We start with a 79-residue minibinder lying against its target, an ester cyclase from Anaerolineae. Every structure and outcome here is computed, and none has been confirmed by experiment.

Target sequence: MSIESNKAVVRRFREALAAGDVDEAFAVFAPDAVIHMGSAPEPLGMEGFKQMGQLLLSAFSGSSSTVEAMIAEGDLVVSRITFRGTHTGDLMGIPPTGKSVAMSEIIIDRVVEGQIVESWRLFDQMAMMQQLGLIPTPDRAG

Starting binder: SLLKEIRPSYSKVFSLPNFEEKKELLKKDLKEIGKKYGVDKDFVKEQVEEIDEIEDNDQAGLVTFMMDLFMPFFIYYPN

Backbone model:
């Protein structure tokens, strides 16, 4: 598969997700895809990945992602994403703060035969916690 | 489920004004929830020890620990 074709697979996921076509978005992944989330001790399968998405959707309203950059080499596609949303629901026990976030995420996707088979995802947790007011920032130390 | 119980525990921890009280409540709830759902005892002990090692008033350290701890529970005890 060409790097252009691999990028198109990842864009199809992003576009389907943006359109709210959840079934279409997850269909881009192989059924046995392996999803690595930050410092998690083991990867998620597709069931766990879908449940994590529901957790985020329940915590943030008006959420969206912007693809800031996408590069590819071999079977890997790397995306730099800005996630935006307003914290209006429960987030892992954190009560809604009403604050908006804009935080970076780096995603590496392995694409084989037109499907995402493995994904590594890392988000800027410190920035999120600062923007939610859970820890101080230089401009908010008071 | 374990996740449904960890959420209100975290909410209560975040609402406490005293840092040492946050740490003590988190340790207490982790032990109780861990026992209820059969979480590996050595894992719980390790997490409790990590909480004890968080320096006084290290809010970033505590919040980071709590967010990182959520992932193994999400993975191993989803229901």
């Amino acid at each position: 598969m060409s790097i252009e074709s691999n990028k198109a697979v990842v864009r199809r996921f992003r576009e389907a997700l943006a359109a709210g076509d959840v079934d279409e978005a997850f269909a881009v992944f192989a059924p046995d895809a392996v999803i690595h989330m930050g410092s998690a001790p083991e990867p998620l399968g597709m069931e766990g990945f879908k449940q994590m998405g529901q957790l985020l959707l329940s915590a943030f309203s008006g959420s969206s992602s912007t693809v800031e950059a996408m590069i590819a080499e071999g079977d890997l596609v790397v995306s730099r994403i800005t996630f935006r949303g307003t914290h209006t629901g429960d987030l892992m026990g954190i009560p809604p703060t009403g604050k908006s976030v804009a935080m970076s995420e780096i995603i590496i996707d392995r694409v084989v035969e037109g499907q995402i088979v493995e994904s590594w995802r890392l988000f800027d947790q410190m920035a999120m916690m600062q923007q939610l007011g859970l820890i101080p920032t230089p401009d908010r130390a008071g | 489920s374990l996740l449904k119980e960890i959420r209100p525990s975290y909410s209560k921890v975040f609402s406490l004004p005293n840092f040492e009280e946050k740490k003590e409540l988190l340790k207490k709830d982790l032990k109780e929830i861990g026992k209820k759902y059969g979480v590996d005892k050595d894992f719980v002990k390790e997490q409790v020890e990590e909480i004890d090692e968080i320096e006084d008033n290290d809010q970033a350290g505590l919040v980071t620990f709590m967010m990182d701890l959520f992932m193994p529970f999400f993975i191993y005890y989803p229901n």

The binder's first helix meets a target loop around Gly93. Its fourth helix crosses a greasy surface formed by the target's Met52, Leu55, Met92, Met129 and Leu134, and reaches the loop from Ser39 to Leu44. Mutations are always in the binder.

## Round 1: Phe14Met

The binder's Phe14, in the first helix, rests on the target's Ile94. Here is the prediction for Phe14Met: binding is down. The variant has no reliable pose, so its contacts are unknown. A flexible chain may cover this loop less well than a flat ring. Phenylalanine stays.

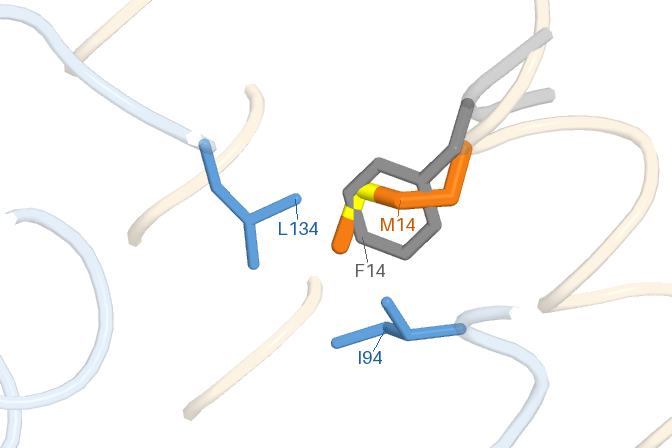
Phe14Met, laid onto the earlier design's pose near Ile94 and Leu134, with the old side chain gray, the new one orange and target residues blue. Throughout, dashed lines are the polar contacts of just the one model drawn; the text goes by what most predictions agree on, which may be fewer bonds.

## Round 2: Pro72Gly

Pro72, in the binder's fourth helix, leans on the target's Pro41. In the modelled complex, Pro72Gly enhances affinity. Glycine makes no lasting contact, so the gain may come from the backbone: proline lacks the amide hydrogen that a helix uses for hydrogen bonding. We carry Gly72 forward.

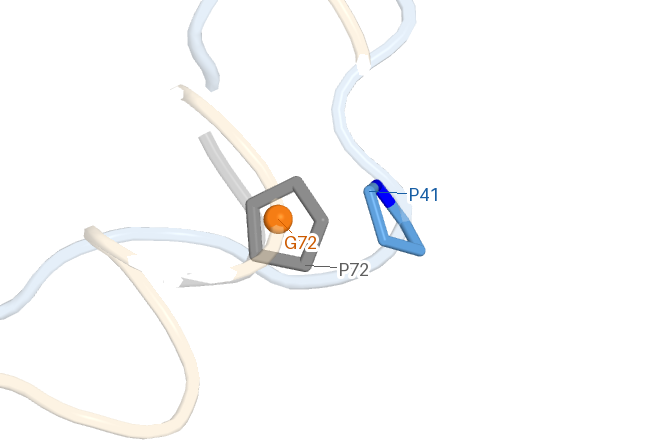
Pro72Gly beside the target's Pro41.

## Round 3: Arg7Leu

The first helix's Arg7 began with a salt bridge to the target's Asp90, and now only grazes Asp90, Leu55 and Gly93. Put simply, Arg7Leu is predicted to make this binder stick far less tightly. Its placement becomes uncertain. A purely greasy side chain probably makes a poor neighbor for the acidic Asp90, and we drop it.

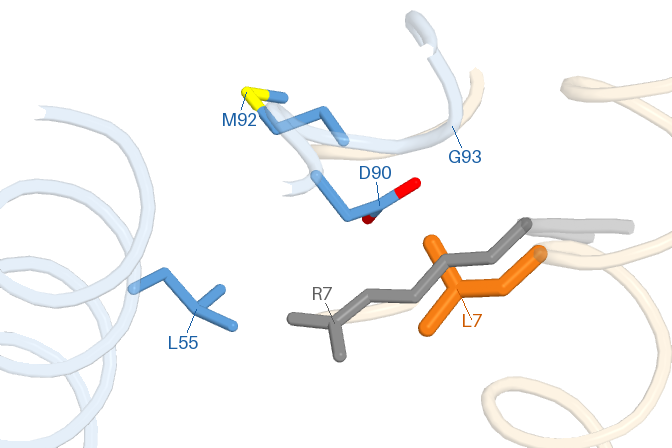
Arg7Leu with the target's Leu55, Asp90, Met92 and Gly93.

## Round 4: Arg7Thr and Phe14Tyr

Next, Arg7Thr changes that lightly engaged arginine, while Phe14Tyr alters the ring on the target's Ile94. Against the best design so far, the pair wins on predicted affinity.

Thr7 just brushes Asp90 and Gly93, whereas Tyr14 spreads over Gly93, Ile94, Pro95 and Leu134. The binder's Ser11 also gains the target's Pro95, and its Phe74 gains Leu55. Broader coverage may explain the gain, though we cannot credit either mutation alone. Both go forward.

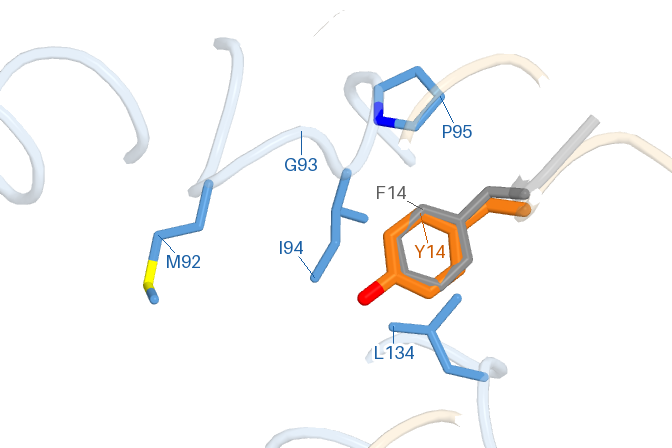
Phe14Tyr with the target's Gly93, Ile94, Pro95 and Leu134.

## Round 5: Thr7Phe and Phe74Tyr

Thr7Phe replaces the small residue skimming the target's Asp90 and Gly93. Phe74Tyr adds a hydroxyl to a fourth-helix ring seated on the target's Leu44, Gln51, Met52 and Leu55. This variant is expected to bind much more weakly than the best design so far. No trustworthy pose emerges. A greasy ring near the acid, a hydroxyl among oily residues, or both could be responsible. Neither is kept.

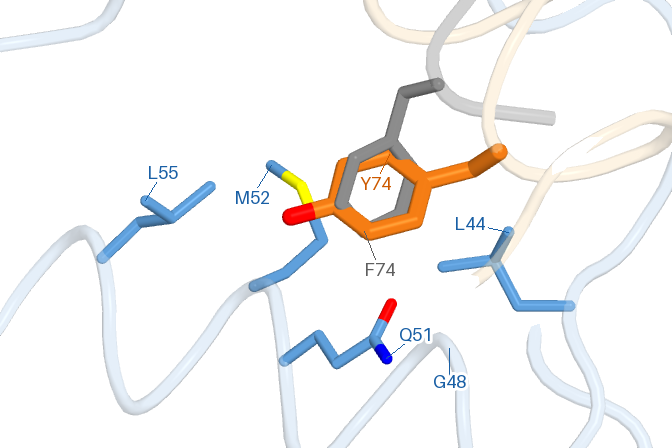
Phe74Tyr among the target's Leu44, Gly48, Gln51, Met52 and Leu55.

## Round 6: Ser11Ala and Val63Met

The binder's Ser11 shares a backbone hydrogen bond with the target's Gly93 and touches Pro95. Its Val63, in the fourth helix, nestles against Met129, Leu134 and Ile135. Under Ser11Ala and Val63Met, the modelled interface becomes far weaker.

Ala11 preserves both interactions. Met63 loses Ile135, as does the binder's Ala60, and Tyr14 loses Leu134. The longer methionine may wedge this corner apart, although the serine's hydroxyl could matter too. We discard both.

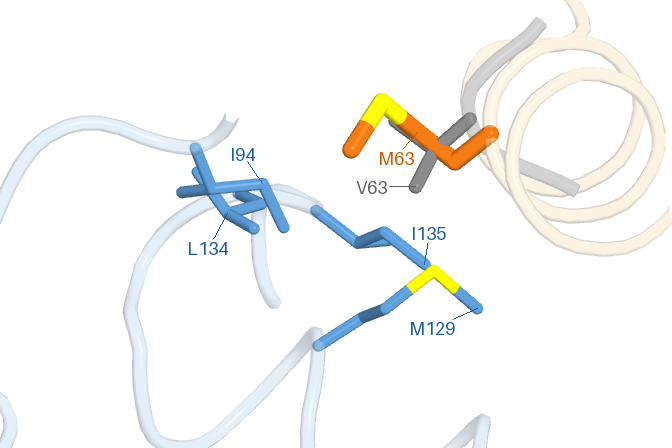
Val63Met with the target's Ile94, Met129, Leu134 and Ile135.

## Round 7: Thr7Lys and Gly72Tyr

The binder's Thr7 lightly touches the target's Asp90 and Gly93, while Gly72 has no steady partner. Here is the computed call for Thr7Lys with Gly72Tyr: binding is up.

Lys7 forms a salt bridge with Asp90 and lies against Gly93, and Tyr72 grazes Pro41. The charge pairing may help, and tyrosine may steady the helix better than glycine, but their shares are unresolved. Both join the best design so far.

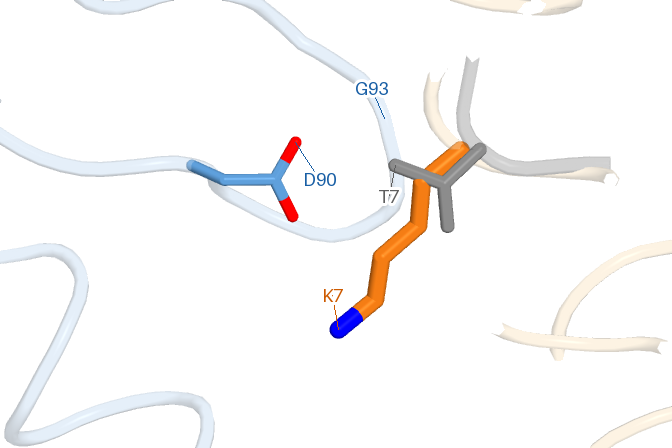
Thr7Lys beside the target's Asp90 and Gly93.

## Round 8: Phe70Met

Phe70, in the binder's fourth helix, spans the target's Leu55 and Met92. For the complex, Phe70Met is predicted to reduce affinity sharply. Met70 reaches only Met92, while the binder's Tyr14 loses Pro95 and Phe74 loses Leu44. Being hydrophobic is apparently not enough, and the ring's breadth may help seat its neighbors. Phe70 stays.

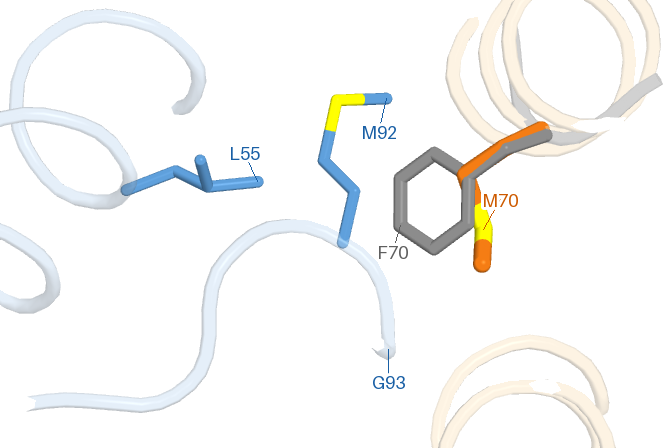
Phe70Met with the target's Leu55, Met92 and Gly93.

## Round 9: Met67Arg and Ile75Arg

On the same helix, Met67 lies against the target's Met92, Gln125 and Met129, and Ile75 against Ala40, Pro41, Glu42 and Leu44. In short, Met67Arg with Ile75Arg is expected to make the binder hold much less tightly.

Arg67 gains a hydrogen bond to Gln125 but loses Met129, and Arg75 merely skims Glu42 and Leu44. The binder's Phe74 and Tyr76 lose packing too. Charges probably suit these largely nonpolar sites poorly, though we cannot divide the blame. Both are dropped.

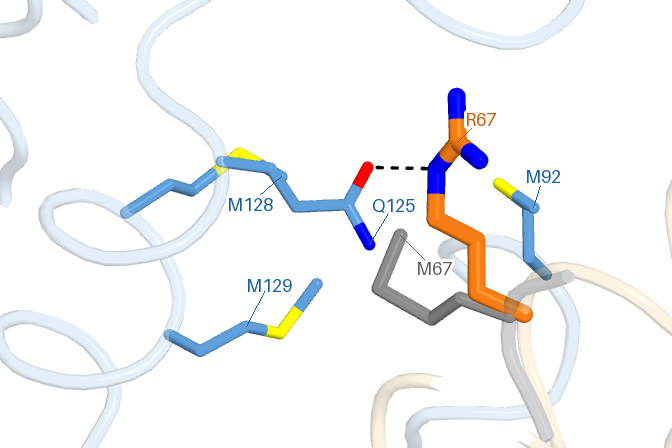
Met67Arg with the target's Met92, Gln125, Met128 and Met129.

## Round 10: Phe74Val

The binder's Phe74 now covers the target's Leu44, Gly48, Gln51 and Met52. Against the best design so far, Phe74Val loses heavily on predicted affinity. Valine retains only Met52, and closer contact between the binder's Tyr72 and the target's Pro41 does not compensate. It seems too short to fill the site, so the ring stays.

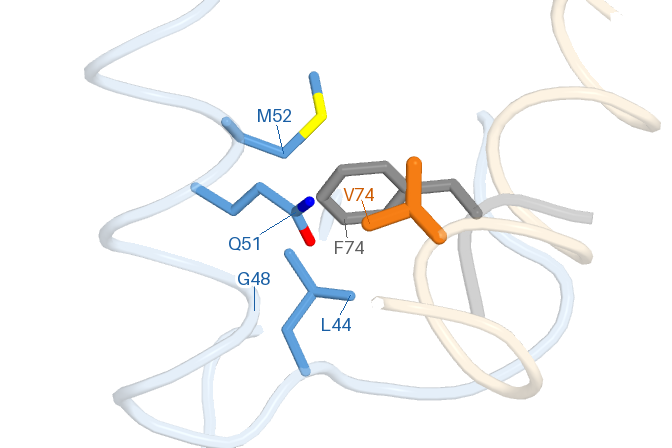
Phe74Val with the target's Leu44, Gly48, Gln51 and Met52.

## Round 11: Tyr10Leu

Tyr10, in the binder's first helix, sits on the target's Gly93. The Tyr10Leu variant is expected to bind more strongly than the best design so far. Yet Leu10 only brushes Met92 and Gly93, and the binder's Lys7 and Ser11 lose packing on Gly93 and Pro95 respectively. The contacts do not explain this gain. We keep Leu10.

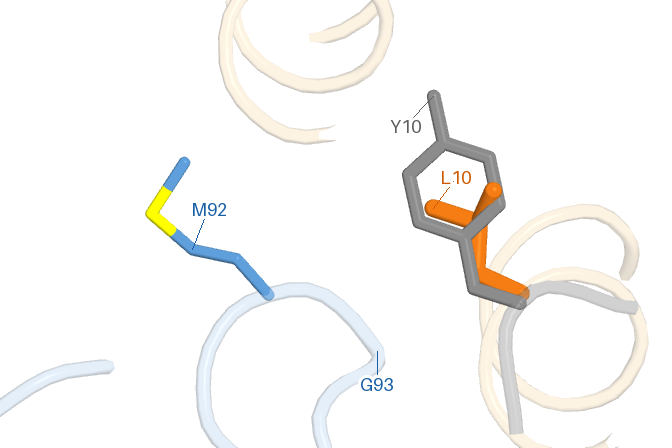
Tyr10Leu near the target's Met92 and Gly93.

## Round 12: Lys7Tyr

The binder's Lys7 is now only in glancing contact with the target's Asp90 and Gly93. Under Lys7Tyr, the interface is predicted to weaken greatly. This happens even though tyrosine presses against Asp90, Met92 and Gly93, so more contact need not help. As with leucine and phenylalanine, hydrophobic bulk may be unwelcome beside the acid. Lysine remains.

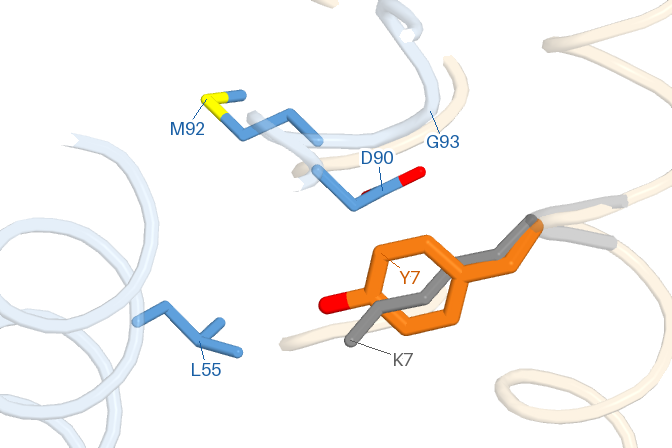
Lys7Tyr with the target's Leu55, Asp90, Met92 and Gly93.

## Round 13: Phe70Asn

We return to the binder's Phe70, across the target's Leu55 and Met92. The prediction for Phe70Asn is that binding is far down. Like methionine, asparagine keeps Met92 and misses Leu55. Contacts along the first helix reshuffle, while the binder's Met67 loses Met128 and Phe74 loses Leu44. A small polar amide likely cannot replace the ring's greasy surface, and we leave it behind.

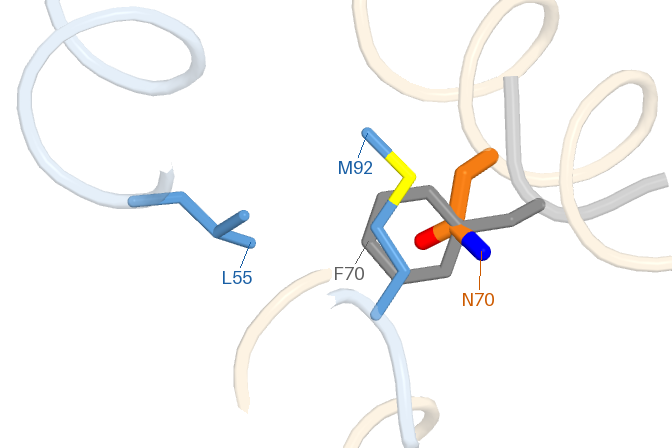
Phe70Asn with the target's Leu55 and Met92.

## Round 14: Ala60Asn

Ala60, early in the binder's fourth helix, touches the target's Ile135. In the modelled complex, Ala60Asn is about neutral for affinity. Asn60 keeps that contact, and the binder's Val63 picks up Ile135 as well. This edge of the interface presumably has room for a modest polar group. With no clear gain, alanine stays.

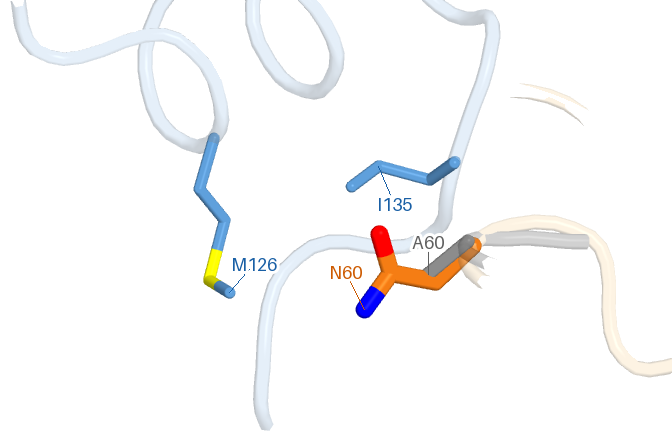
Ala60Asn near the target's Met126 and Ile135.

## Round 15: Lys7Arg

The binder's Lys7 still just skirts the target's Asp90 and Gly93. Put simply, Lys7Arg is predicted to leave the binder sticking about as before. Arginine forms a salt bridge with Asp90, but exposed ion pairs often add little because water competes for both partners. Either positive residue seems to serve, and we retain lysine.

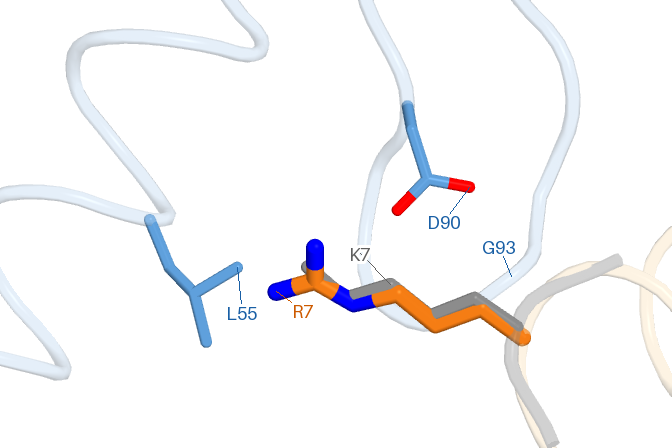
Lys7Arg with the target's Leu55, Asp90 and Gly93.

## Round 16: Tyr14Glu and Gln59Leu

The binder's Tyr14 covers the target's Gly93, Ile94 and Pro95, while Gln59, in the fourth helix, grazes Leu134 and Ile135. Against the best design so far, Tyr14Glu with Gln59Leu loses badly on computed affinity.

Glu14 leaves that loop and meets only Leu134. Leu59 stays peripheral, brushing Leu134, Ile135 and Pro136. Trading a ring for a charge on a nonpolar patch is the likelier cause, though it is not isolated. Neither is kept.

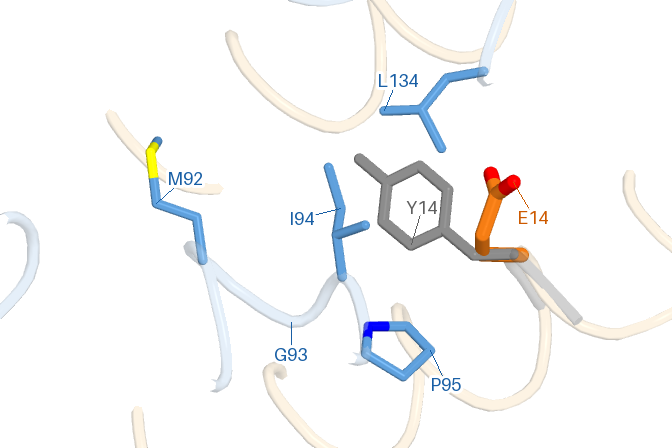
Tyr14Glu with the target's Gly93, Ile94, Pro95 and Leu134.

## What this target wants

The overall best is the design from round 11, carrying Arg7Lys, Tyr10Leu, Phe14Tyr and Pro72Tyr. Its interface is confidently modelled, and it is predicted to bind far better than the start.

Final binder: SLLKEIKPSLSKVYSLPNFEEKKELLKKDLKEIGKKYGVDKDFVKEQVEEIDEIEDNDQAGLVTFMMDLFMYFFIYYPN

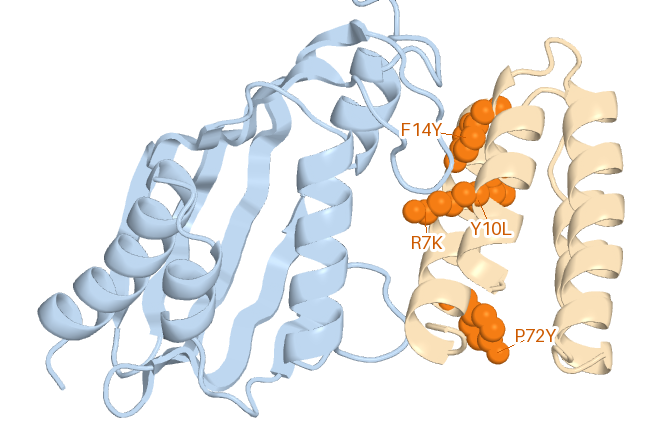
The final complex, with the target pale blue, the binder pale orange and side chains that differ from the start as orange spheres.

The predictions favor a hydrophobic face on the binder's fourth helix. The clearest needs are phenylalanines at 70, over the target's Leu55 and Met92, and at 74, over Leu44, Gly48, Gln51 and Met52. Compact Val63 and nonpolar Met67 and Ile75 also look worth keeping, though they were changed only in paired mutations. The binder's Met71 packing, and its hydrogen bonds from Asp68 to Ser39 and Tyr76 to Glu42, persist but were never tested.

On the first helix, the predictions favor an aromatic ring at 14 over the target's Gly93 to Pro95, leucine over tyrosine at 10, and lysine or arginine at 7 near Asp90, with Ser11's backbone bond to Gly93 present from start to finish. Position 60 accepts alanine or asparagine. They argue against proline at 72, greasy or aromatic bulk at 7, smaller replacements for the rings at 70 and 74, and probably charges on the nonpolar patches.